The target is a thioredoxin-like fold domain-containing protein from Campylobacterota: MQDNVCHEMSAGEVLNASHAEYPLHEALIYGSRLDCAKFSKRLSCAIKHLPIRVRFSFEHDPQKAIEQGITKDPTLVLDGEIFLEGLTQAEAITEAFEKLI

The starting binder is a 76-residue minibinder: MSNLEKLKKIYEILIEATSSPIYKEYINILYEMGMNGADVEKVLEKFKKFARSVKKHGTASPKFQKALEIVEKILN

Co-folded model of the target and the binder:
């Protein structure tokens, strides 16, 4: 089984950055600092094997979330569109991204 | 009704009507601003903008929609 280390992503960090040939997606995660940190680790684990790069950013201000129609913590906005809402399980995250590809 | 009385009533109506952690956090932030010396009239305007954003996006449960209708009457 894989022994890769999954980690909490930092703001501006790019998953799979060394793979310049992979398409780049912009991930903005809305929510509390704790929920965003937990979700970013789960997300990176769930998608690190896919042929994509993902740049992570975070928005913790609930006013900004409300202005974008967001009600659930955390919420992933991918390339400017709501993509996943709530603390999604790893398998569902993988499936959602596989459909994207 | 005074602006302070409006603020307290709006808080009571909205905080009990939503399960959204995002909405709850914002409602609490606005309430604390008004109770801690911010210009209450400006806080009430922020509640008006909040209600507009929720209506624009159509994200409120039926229960929260009813609460917002009551709040909009208070804010007129």
């Amino acid at each position: 089984m894989q022994d890769n280390v999954c980690h909490e992503m930092s703001a501006g960090e790019v998953l799979n950055a060394s793979h310049a040939e992979y398409p780049l997606h912009e991930a903005l995660i809305y929510g509390s600092r704790l929920d965003c940190a937990k979700f970013s680790k789960r997300l990176s684990c769930a998608i690190k094997h896919l042929p994509i790069r993902v740049r992570f950013s975070f928005e913790h201000d609930p006013q900004k979330a409300i202005e974008q129609g967001i009600t659930k913590d955390p919420t992933l906005v991918l390339d400017g569109e709501i993509f996943l809402e709530g603390l999604t399980q790893a398998e569902a995250i993988t499936e959602a991204f596989e459909k994207l590809i | 009704m005074s602006n302070l009385e409006k603020l307290k009533k709006i808080y009571e109506i909205l905080i009990e009507a939503t399960s959204s952690p995002i909405y709850k956090e914002y409602i609490n932030i606005l309430y604390e601003m008004g109770m801690n010396g911010a210009d209450v009239e400006k806080v009430l305007e922020k509640f008006k903008k909040f209600a507009r954003s929720v209506k624009k996006h159509g994200t409120a449960s039926p229960k929260f929609q009813k609460a917002l209708e009551i709040v909009e009457k208070i804010l007129n």

The site is a target helix bearing Pro62, Gln63, Ala65, Ile66, Glu67 and Gln68, plus the loop from Gly69 to Asp73 and nearby Gly31. The binder meets it mainly with its second and third helices. Every structure and binding outcome here is computed rather than measured.

Each variant is built on the best design so far, called the reference, and compared with it. Changes are always to the binder, and carry forward only where noted.

## Variant 1

With I22A/Y26I/H57K in place, predicted binding falls sharply. In the reference, binder Ile22 nestles among target Pro62, Ala65, Ile66, Thr71 and Asp73. Binder Tyr26 covers target Pro62, Gln63 and Ile66, while binder His57 hydrogen-bonds to the backbone of target Glu67. The variant has no reliable docked structure, so explanations are inferences, but shrinking both 22 and 26 probably uncovers nonpolar surface.

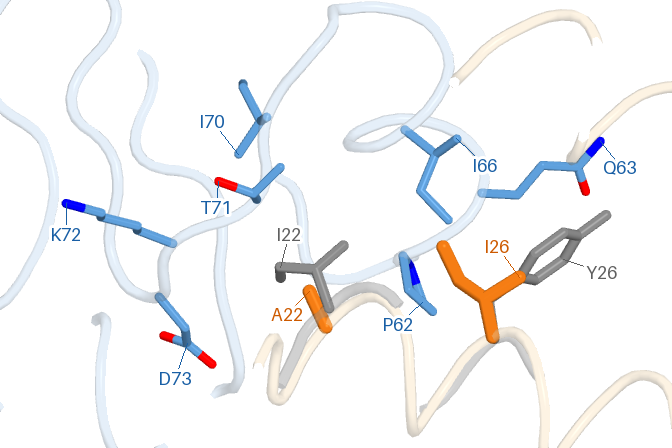
I22A and Y26I overlaid on the reference pose near target Pro62, Ile66 and Thr71, with old side chains gray, new ones orange and target residues blue. Dashes in these pictures mark polar contacts in a single prediction; the text follows the consensus of the predictions, so the two can differ.

## Variant 2

Provided I22T/F50Y/H57F is present, the binder's hold is predicted to loosen greatly, leaving its placement uncertain. Threonine brings a hydroxyl into Ile22's largely nonpolar seat, and tyrosine adds another to binder Phe50, which touches target Ile66. Either could be costly if buried without a partner.

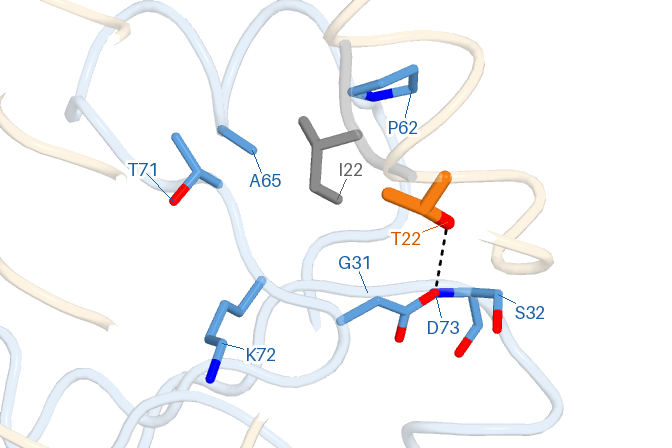
I22T with target Pro62, Ala65, Thr71 and Asp73.

## Variant 3

Owing to I22Q/Y26L/H57Q, the modelled complex weakens severely and has no dependable geometry. Leucine keeps position 26 hydrophobic but lacks a broad ring, and glutamine at 22 puts a polar amide where hydrocarbon meets target Pro62 and Ile66.

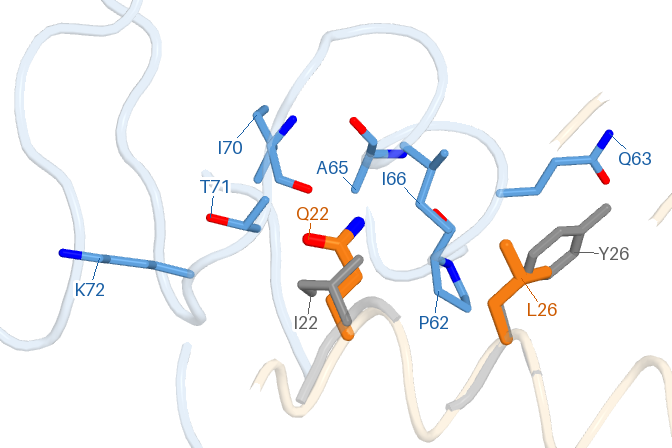
I22Q and Y26L overlaid on the reference pose near target Pro62, Gln63 and Ile66.

## Variant 4

With I22V/Y23T/Y26M in place, predicted binding drops steeply. Binder Tyr23 normally lies against target Ile66 and Thr71, so all three replaced residues touch Ile66. No clear pose emerges, perhaps because the slimmer replacements cannot enclose it.

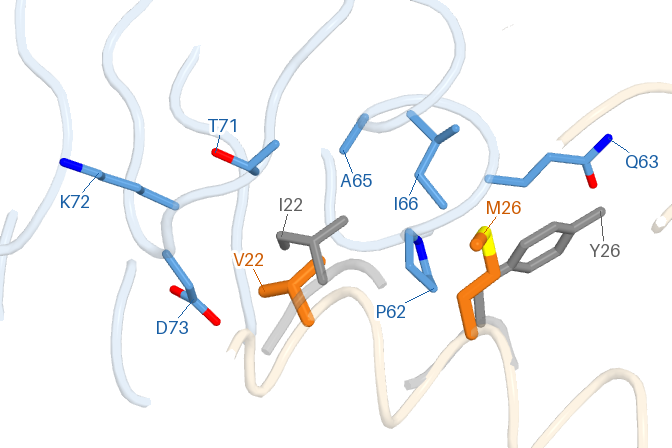
I22V and Y26M overlaid on the reference pose near target Pro62, Ile66 and Thr71.

## Variant 5

Provided Y26R/F50N/H57W is present, the computed grip slackens drastically, and docking is unresolved. Two aromatic rings that flank target Ile66 become charged or polar side chains, likely poor company for an isoleucine. Tryptophan also adds bulk where binder His57 meets target Gln68 and Gly69.

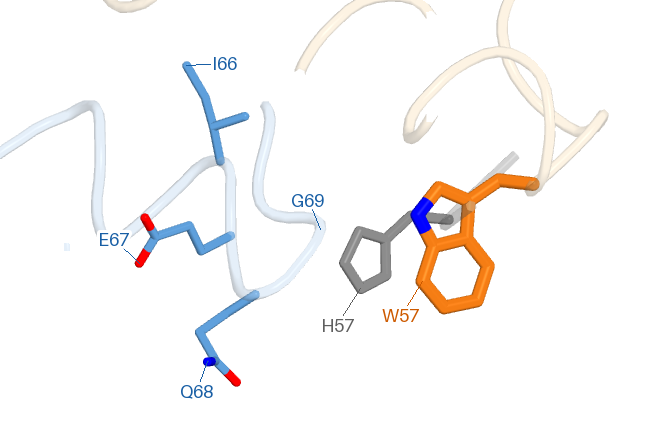
H57W overlaid on the reference pose beside target Ile66 through Gly69.

## Variant 6

Owing to E25I/I29V/F50V, the predicted complex is much weaker, with no trustworthy pose. Binder Glu25 and Ile29 both rest on target Pro62. Valine shortens the reach at 29 and 50, and all three replacements branch close to the backbone, which helices tend to disfavor.

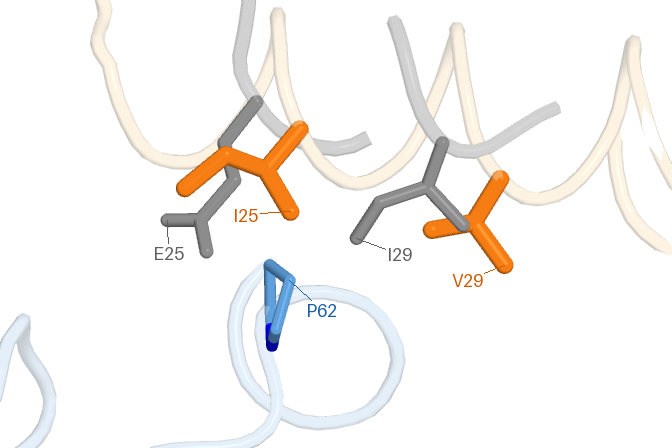
E25I and I29V beside target Pro62.

## Variant 7

With E25R/I29T/H57V in place, predicted binding falls a long way, and the binder finds no definite position. Beside target Pro62, one change reverses a charge and another adds polarity. Valine at 57 also lacks histidine's hydrogen-bonding ring. Any of these could contribute.

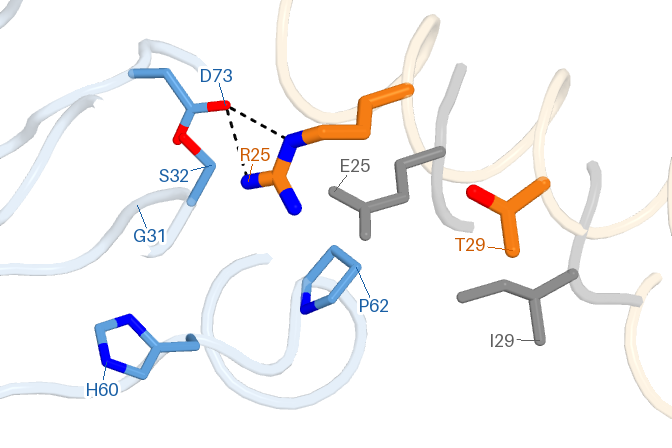
E25R and I29T with target His60, Pro62 and Asp73.

## Variant 8

Provided P21V/I22L/H57L is present, the hold is expected to loosen greatly. Binder Pro21 touches target Asp73 in the reference, but the variant's contacts cannot be read reliably. Leucine matches isoleucine in size, so shape may matter at 22, though losing binder His57 could equally be responsible.

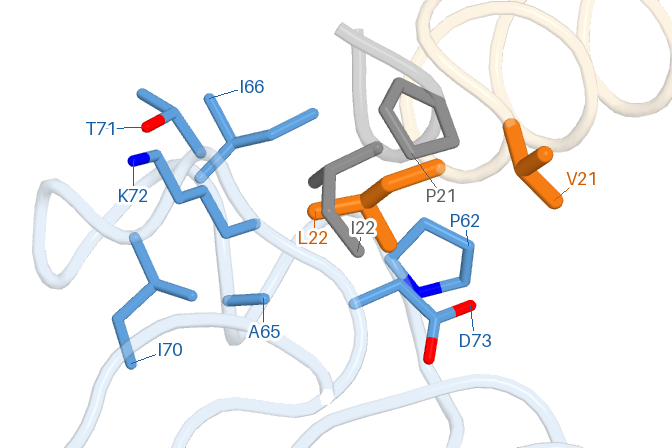
I22L and P21V with target Pro62, Ile66, Thr71 and Asp73.

## Variant 9

Owing to P21L/E25R/F50H, the modelled complex weakens sharply and lacks a credible arrangement. Binder Ile22 is untouched, so keeping it is not enough. The more polar histidine may suit target Ile66 poorly, while the other changes alter the edge by target Asp73 and Pro62.

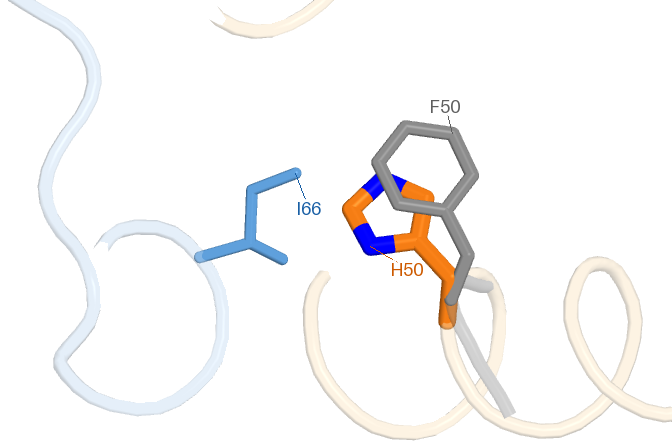
F50H overlaid on the reference pose beside target Ile66.

## Variant 10

With I22V/Y26W/I29P in place, predicted binding plunges, and no firm pose remains. All three original residues touch target Pro62. Proline inside the binder's second helix removes a backbone hydrogen bond and may bend the very surface making those contacts.

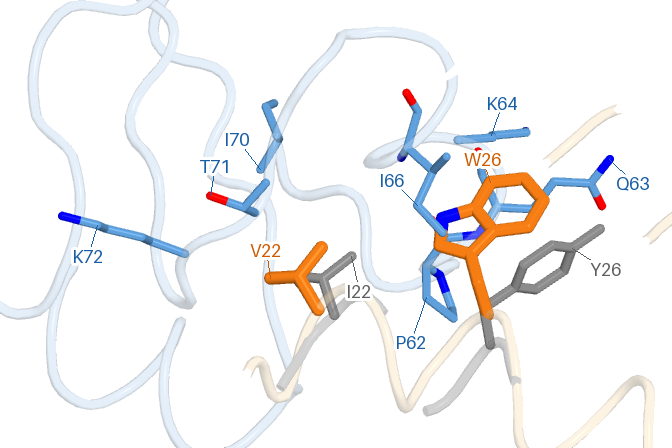
I22V and Y26W overlaid on the reference pose near target Pro62, Gln63 and Ile66.

## Variant 11

Provided Y26F/M33E/F64M is present, the predicted hold becomes far looser, with docking left in doubt. Contacts explain little here: position 26 keeps its ring, and binder Met33 and Phe64 have no steady target contact. Replacing Met33 with a charged residue might disturb the binder's own fold.

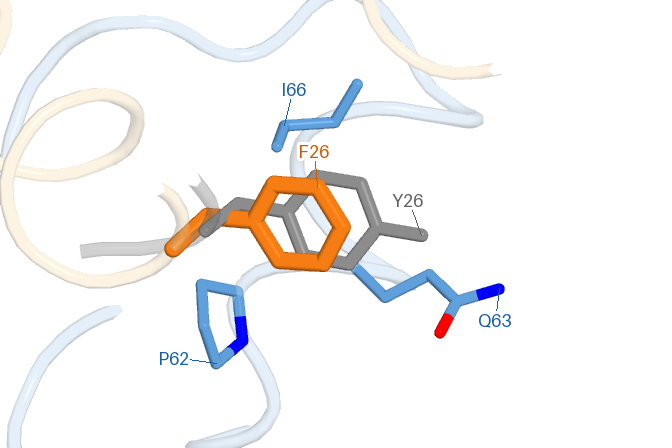
Y26F with target Pro62, Gln63 and Ile66.

## Variant 12

With S20N/E25F/F50L, the modelled complex stays about as strong as before. Binder Asn20 keeps serine's hydrogen bond to the target Thr71 backbone, though not its packing there. Binder Phe25 still meets target Pro62, and binder Leu50 still meets target Ile66, suggesting that these positions allow some latitude.

Elsewhere, binder Tyr26 gains a hydrogen bond to target Gln63, and binder Ile22 trades target Ala65 for Ile70. Binder Tyr23 and Ile29 lose target Thr71 and Pro62, respectively. Gains and losses seem to cancel, and the starting design remains the reference.

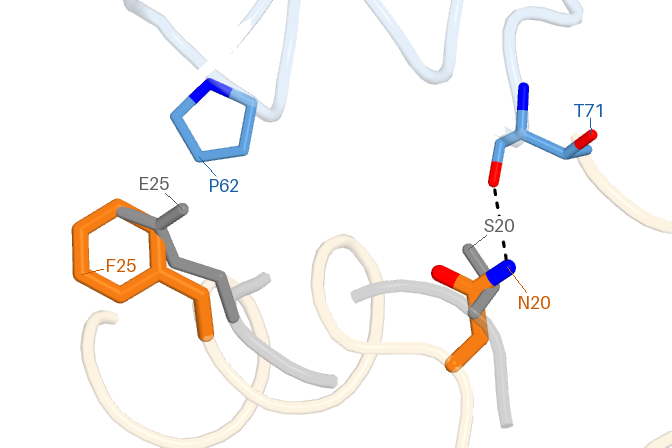
E25F and S20N with target Pro62 and Thr71.

## Variant 13

With I22F/Y23K/E25R in place, predicted binding falls heavily, without a convincing pose. Phenylalanine may be too bulky for Ile22's seat, and lysine replaces the ring lying against target Ile66 and Thr71 with a flexible, charged chain.

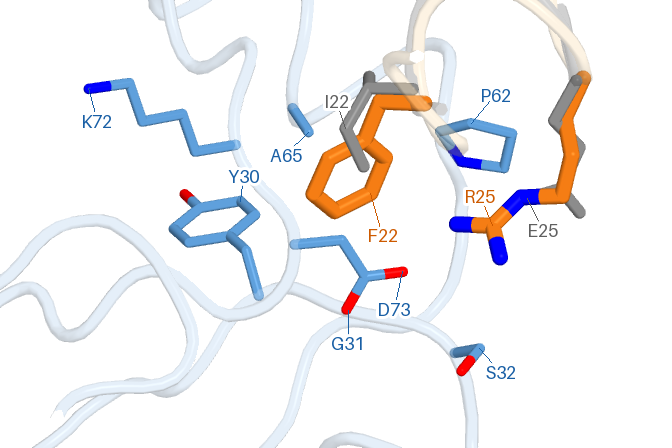
I22F and E25R with target Pro62, Ala65 and Asp73.

## Variant 14

Provided I22S/Y23N/H57W is present, the computed hold loosens severely, and the binding geometry is unclear. Small polar residues at 22 and 23 probably leave target Ile66 and Thr71 poorly covered. Tryptophan may also fail to reproduce binder His57's backbone hydrogen bond.

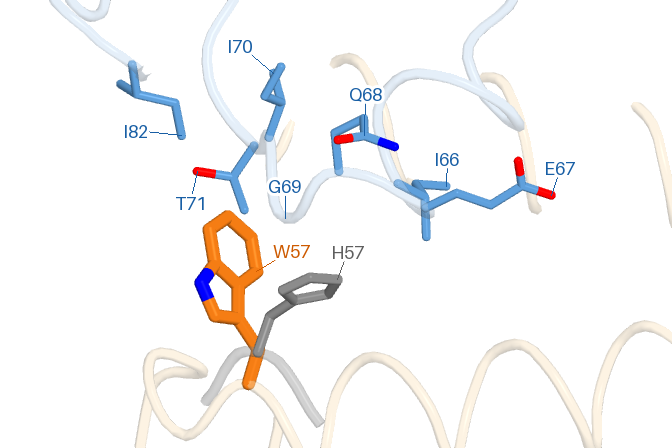
H57W overlaid on the reference pose near target Glu67, Gln68 and Gly69.

## Variant 15

Owing to I22L/Y26A/F50Y, the predicted complex weakens greatly and settles into no reliable pose. Alanine removes the ring spanning target Pro62, Gln63 and Ile66. The other changes alter shape and polarity around that same isoleucine, plausibly compounding the loss.

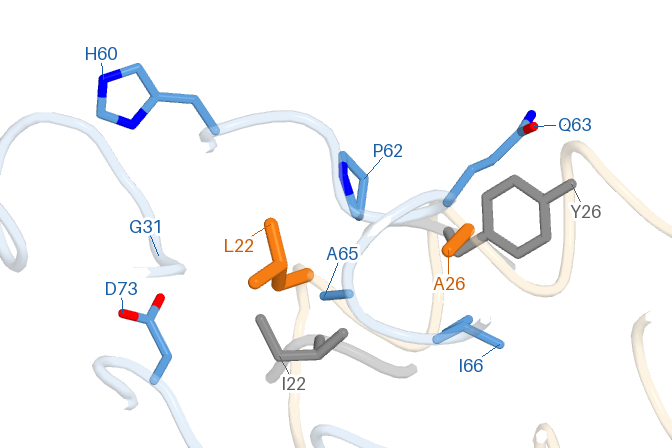
I22L and Y26A with target Pro62, Gln63 and Ile66.

## Variant 16

With S53D/F64L/E72K in place, predicted binding rises sharply. Binder Ser53 only grazes target Ile66, whereas Asp53 sits against target Glu67, an unlikely pairing of two negative charges. However, binder Lys49 now forms a salt bridge with that glutamate, and binder His57 gains a hydrogen bond to the target Gly69 backbone.

These new bonds may outweigh the repulsion. Binder Leu64 and Lys72 make no steady target contact but could influence the fold or overall charge, so no single change earns the credit. All three carry forward into the new reference.

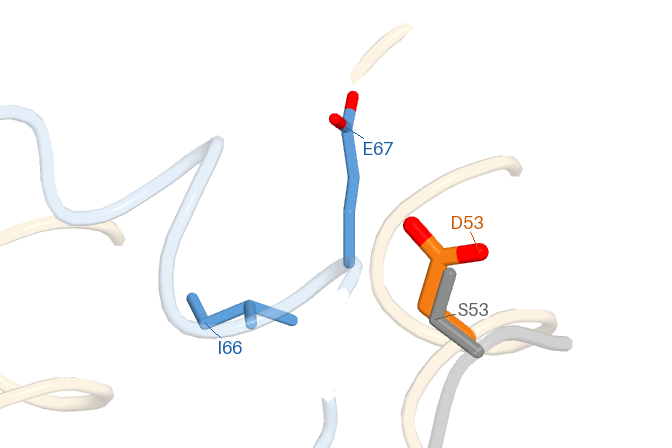
S53D beside target Ile66 and Glu67.

## Variant 17

Provided L4K/T59K/Q65M is present, the predicted grip stays about level. Binder Thr59's contact with target Thr71 gives way to a hydrogen bond from Lys59 to the target Gly69 backbone, and binder Asp53 stops packing against target Glu67. Positions 4 and 65 make no steady target contact. The exchange looks roughly even, and the reference stands.

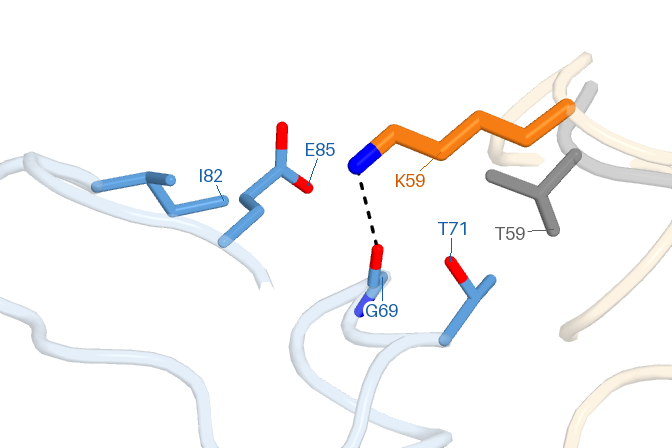
T59K with target Gly69 and Thr71.

## Variant 18

Owing to S20T/E25M/D53H, the modelled complex weakens dramatically and its pose becomes uncertain. This happens despite removing like-charge pairings of binder Glu25 with target Asp73 and binder Asp53 with target Glu67. Threonine's extra methyl might disturb the hydrogen bond to target Thr71, or histidine might crowd binder Lys49's salt bridge.

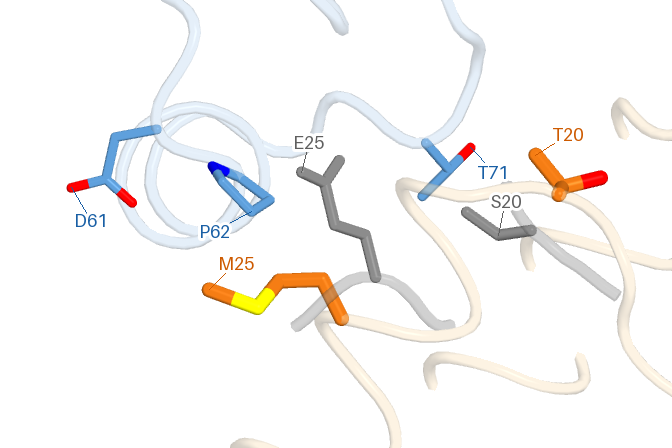
E25M and S20T with target Asp61, Pro62 and Thr71.

## Variant 19

With P21A/Y26F/G58K in place, predicted binding rises clearly. Binder Phe26 keeps tyrosine's contacts with target Pro62, Gln63 and Ile66, so the hydroxyl appears dispensable. Variant 11's loss therefore more likely reflects its other changes or its different background.

Binder Ala21 only brushes target Thr71 and Asp73, where proline rested on Asp73, and binder Lys58 has no steady target contact. The contacts do not readily explain the gain. All three changes carry forward.

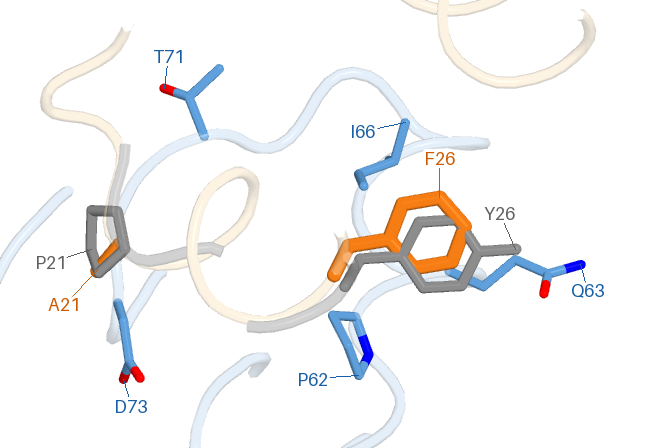
Y26F and P21A with target Pro62, Gln63, Ile66, Thr71 and Asp73.

## What this target wants

The best design combines S53D/F64L/E72K with P21A/Y26F/G58K. It has a confidently modelled interface and is predicted to bind far better than the start: MSNLEKLKKIYEILIEATSSAIYKEFINILYEMGMNGADVEKVLEKFKKFARDVKKHKTASPKLQKALEIVKKILN

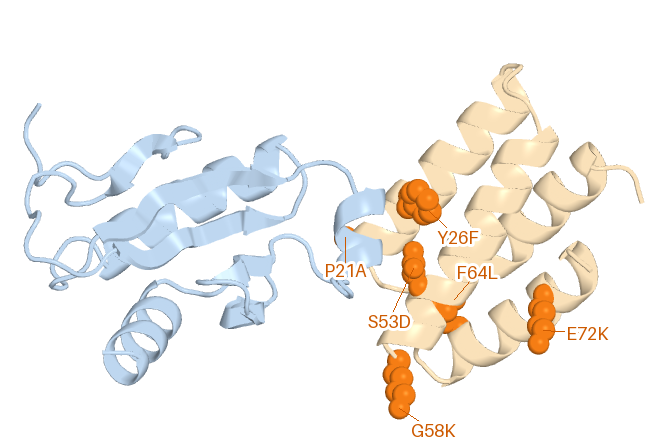
The final complex, with the target pale blue, the binder pale orange and side chains that differ from the start as orange spheres.

The predictions favor a close hydrophobic fit around target Pro62 and Ile66. On the binder, that means isoleucine at 22, aromatic rings at 23 and 26, isoleucine at 29, and phenylalanine or leucine at 50. Every variant replacing Ile22 fares much worse, although each also carries other changes.

Around that patch, they favor polar anchors: serine or asparagine at binder position 20 for the target Thr71 backbone, binder His57 for the target Glu67 and Gly69 backbones, and binder Lys49 for Glu67's charge. Binder positions 21, 25 and 59 tolerate some variation.

They disfavor shrinking the central side chains, making them polar, replacing His57 or putting proline in the middle of the second helix. Nearby like charges are not automatically worth removing, since the best design keeps them at binder positions 25 and 53.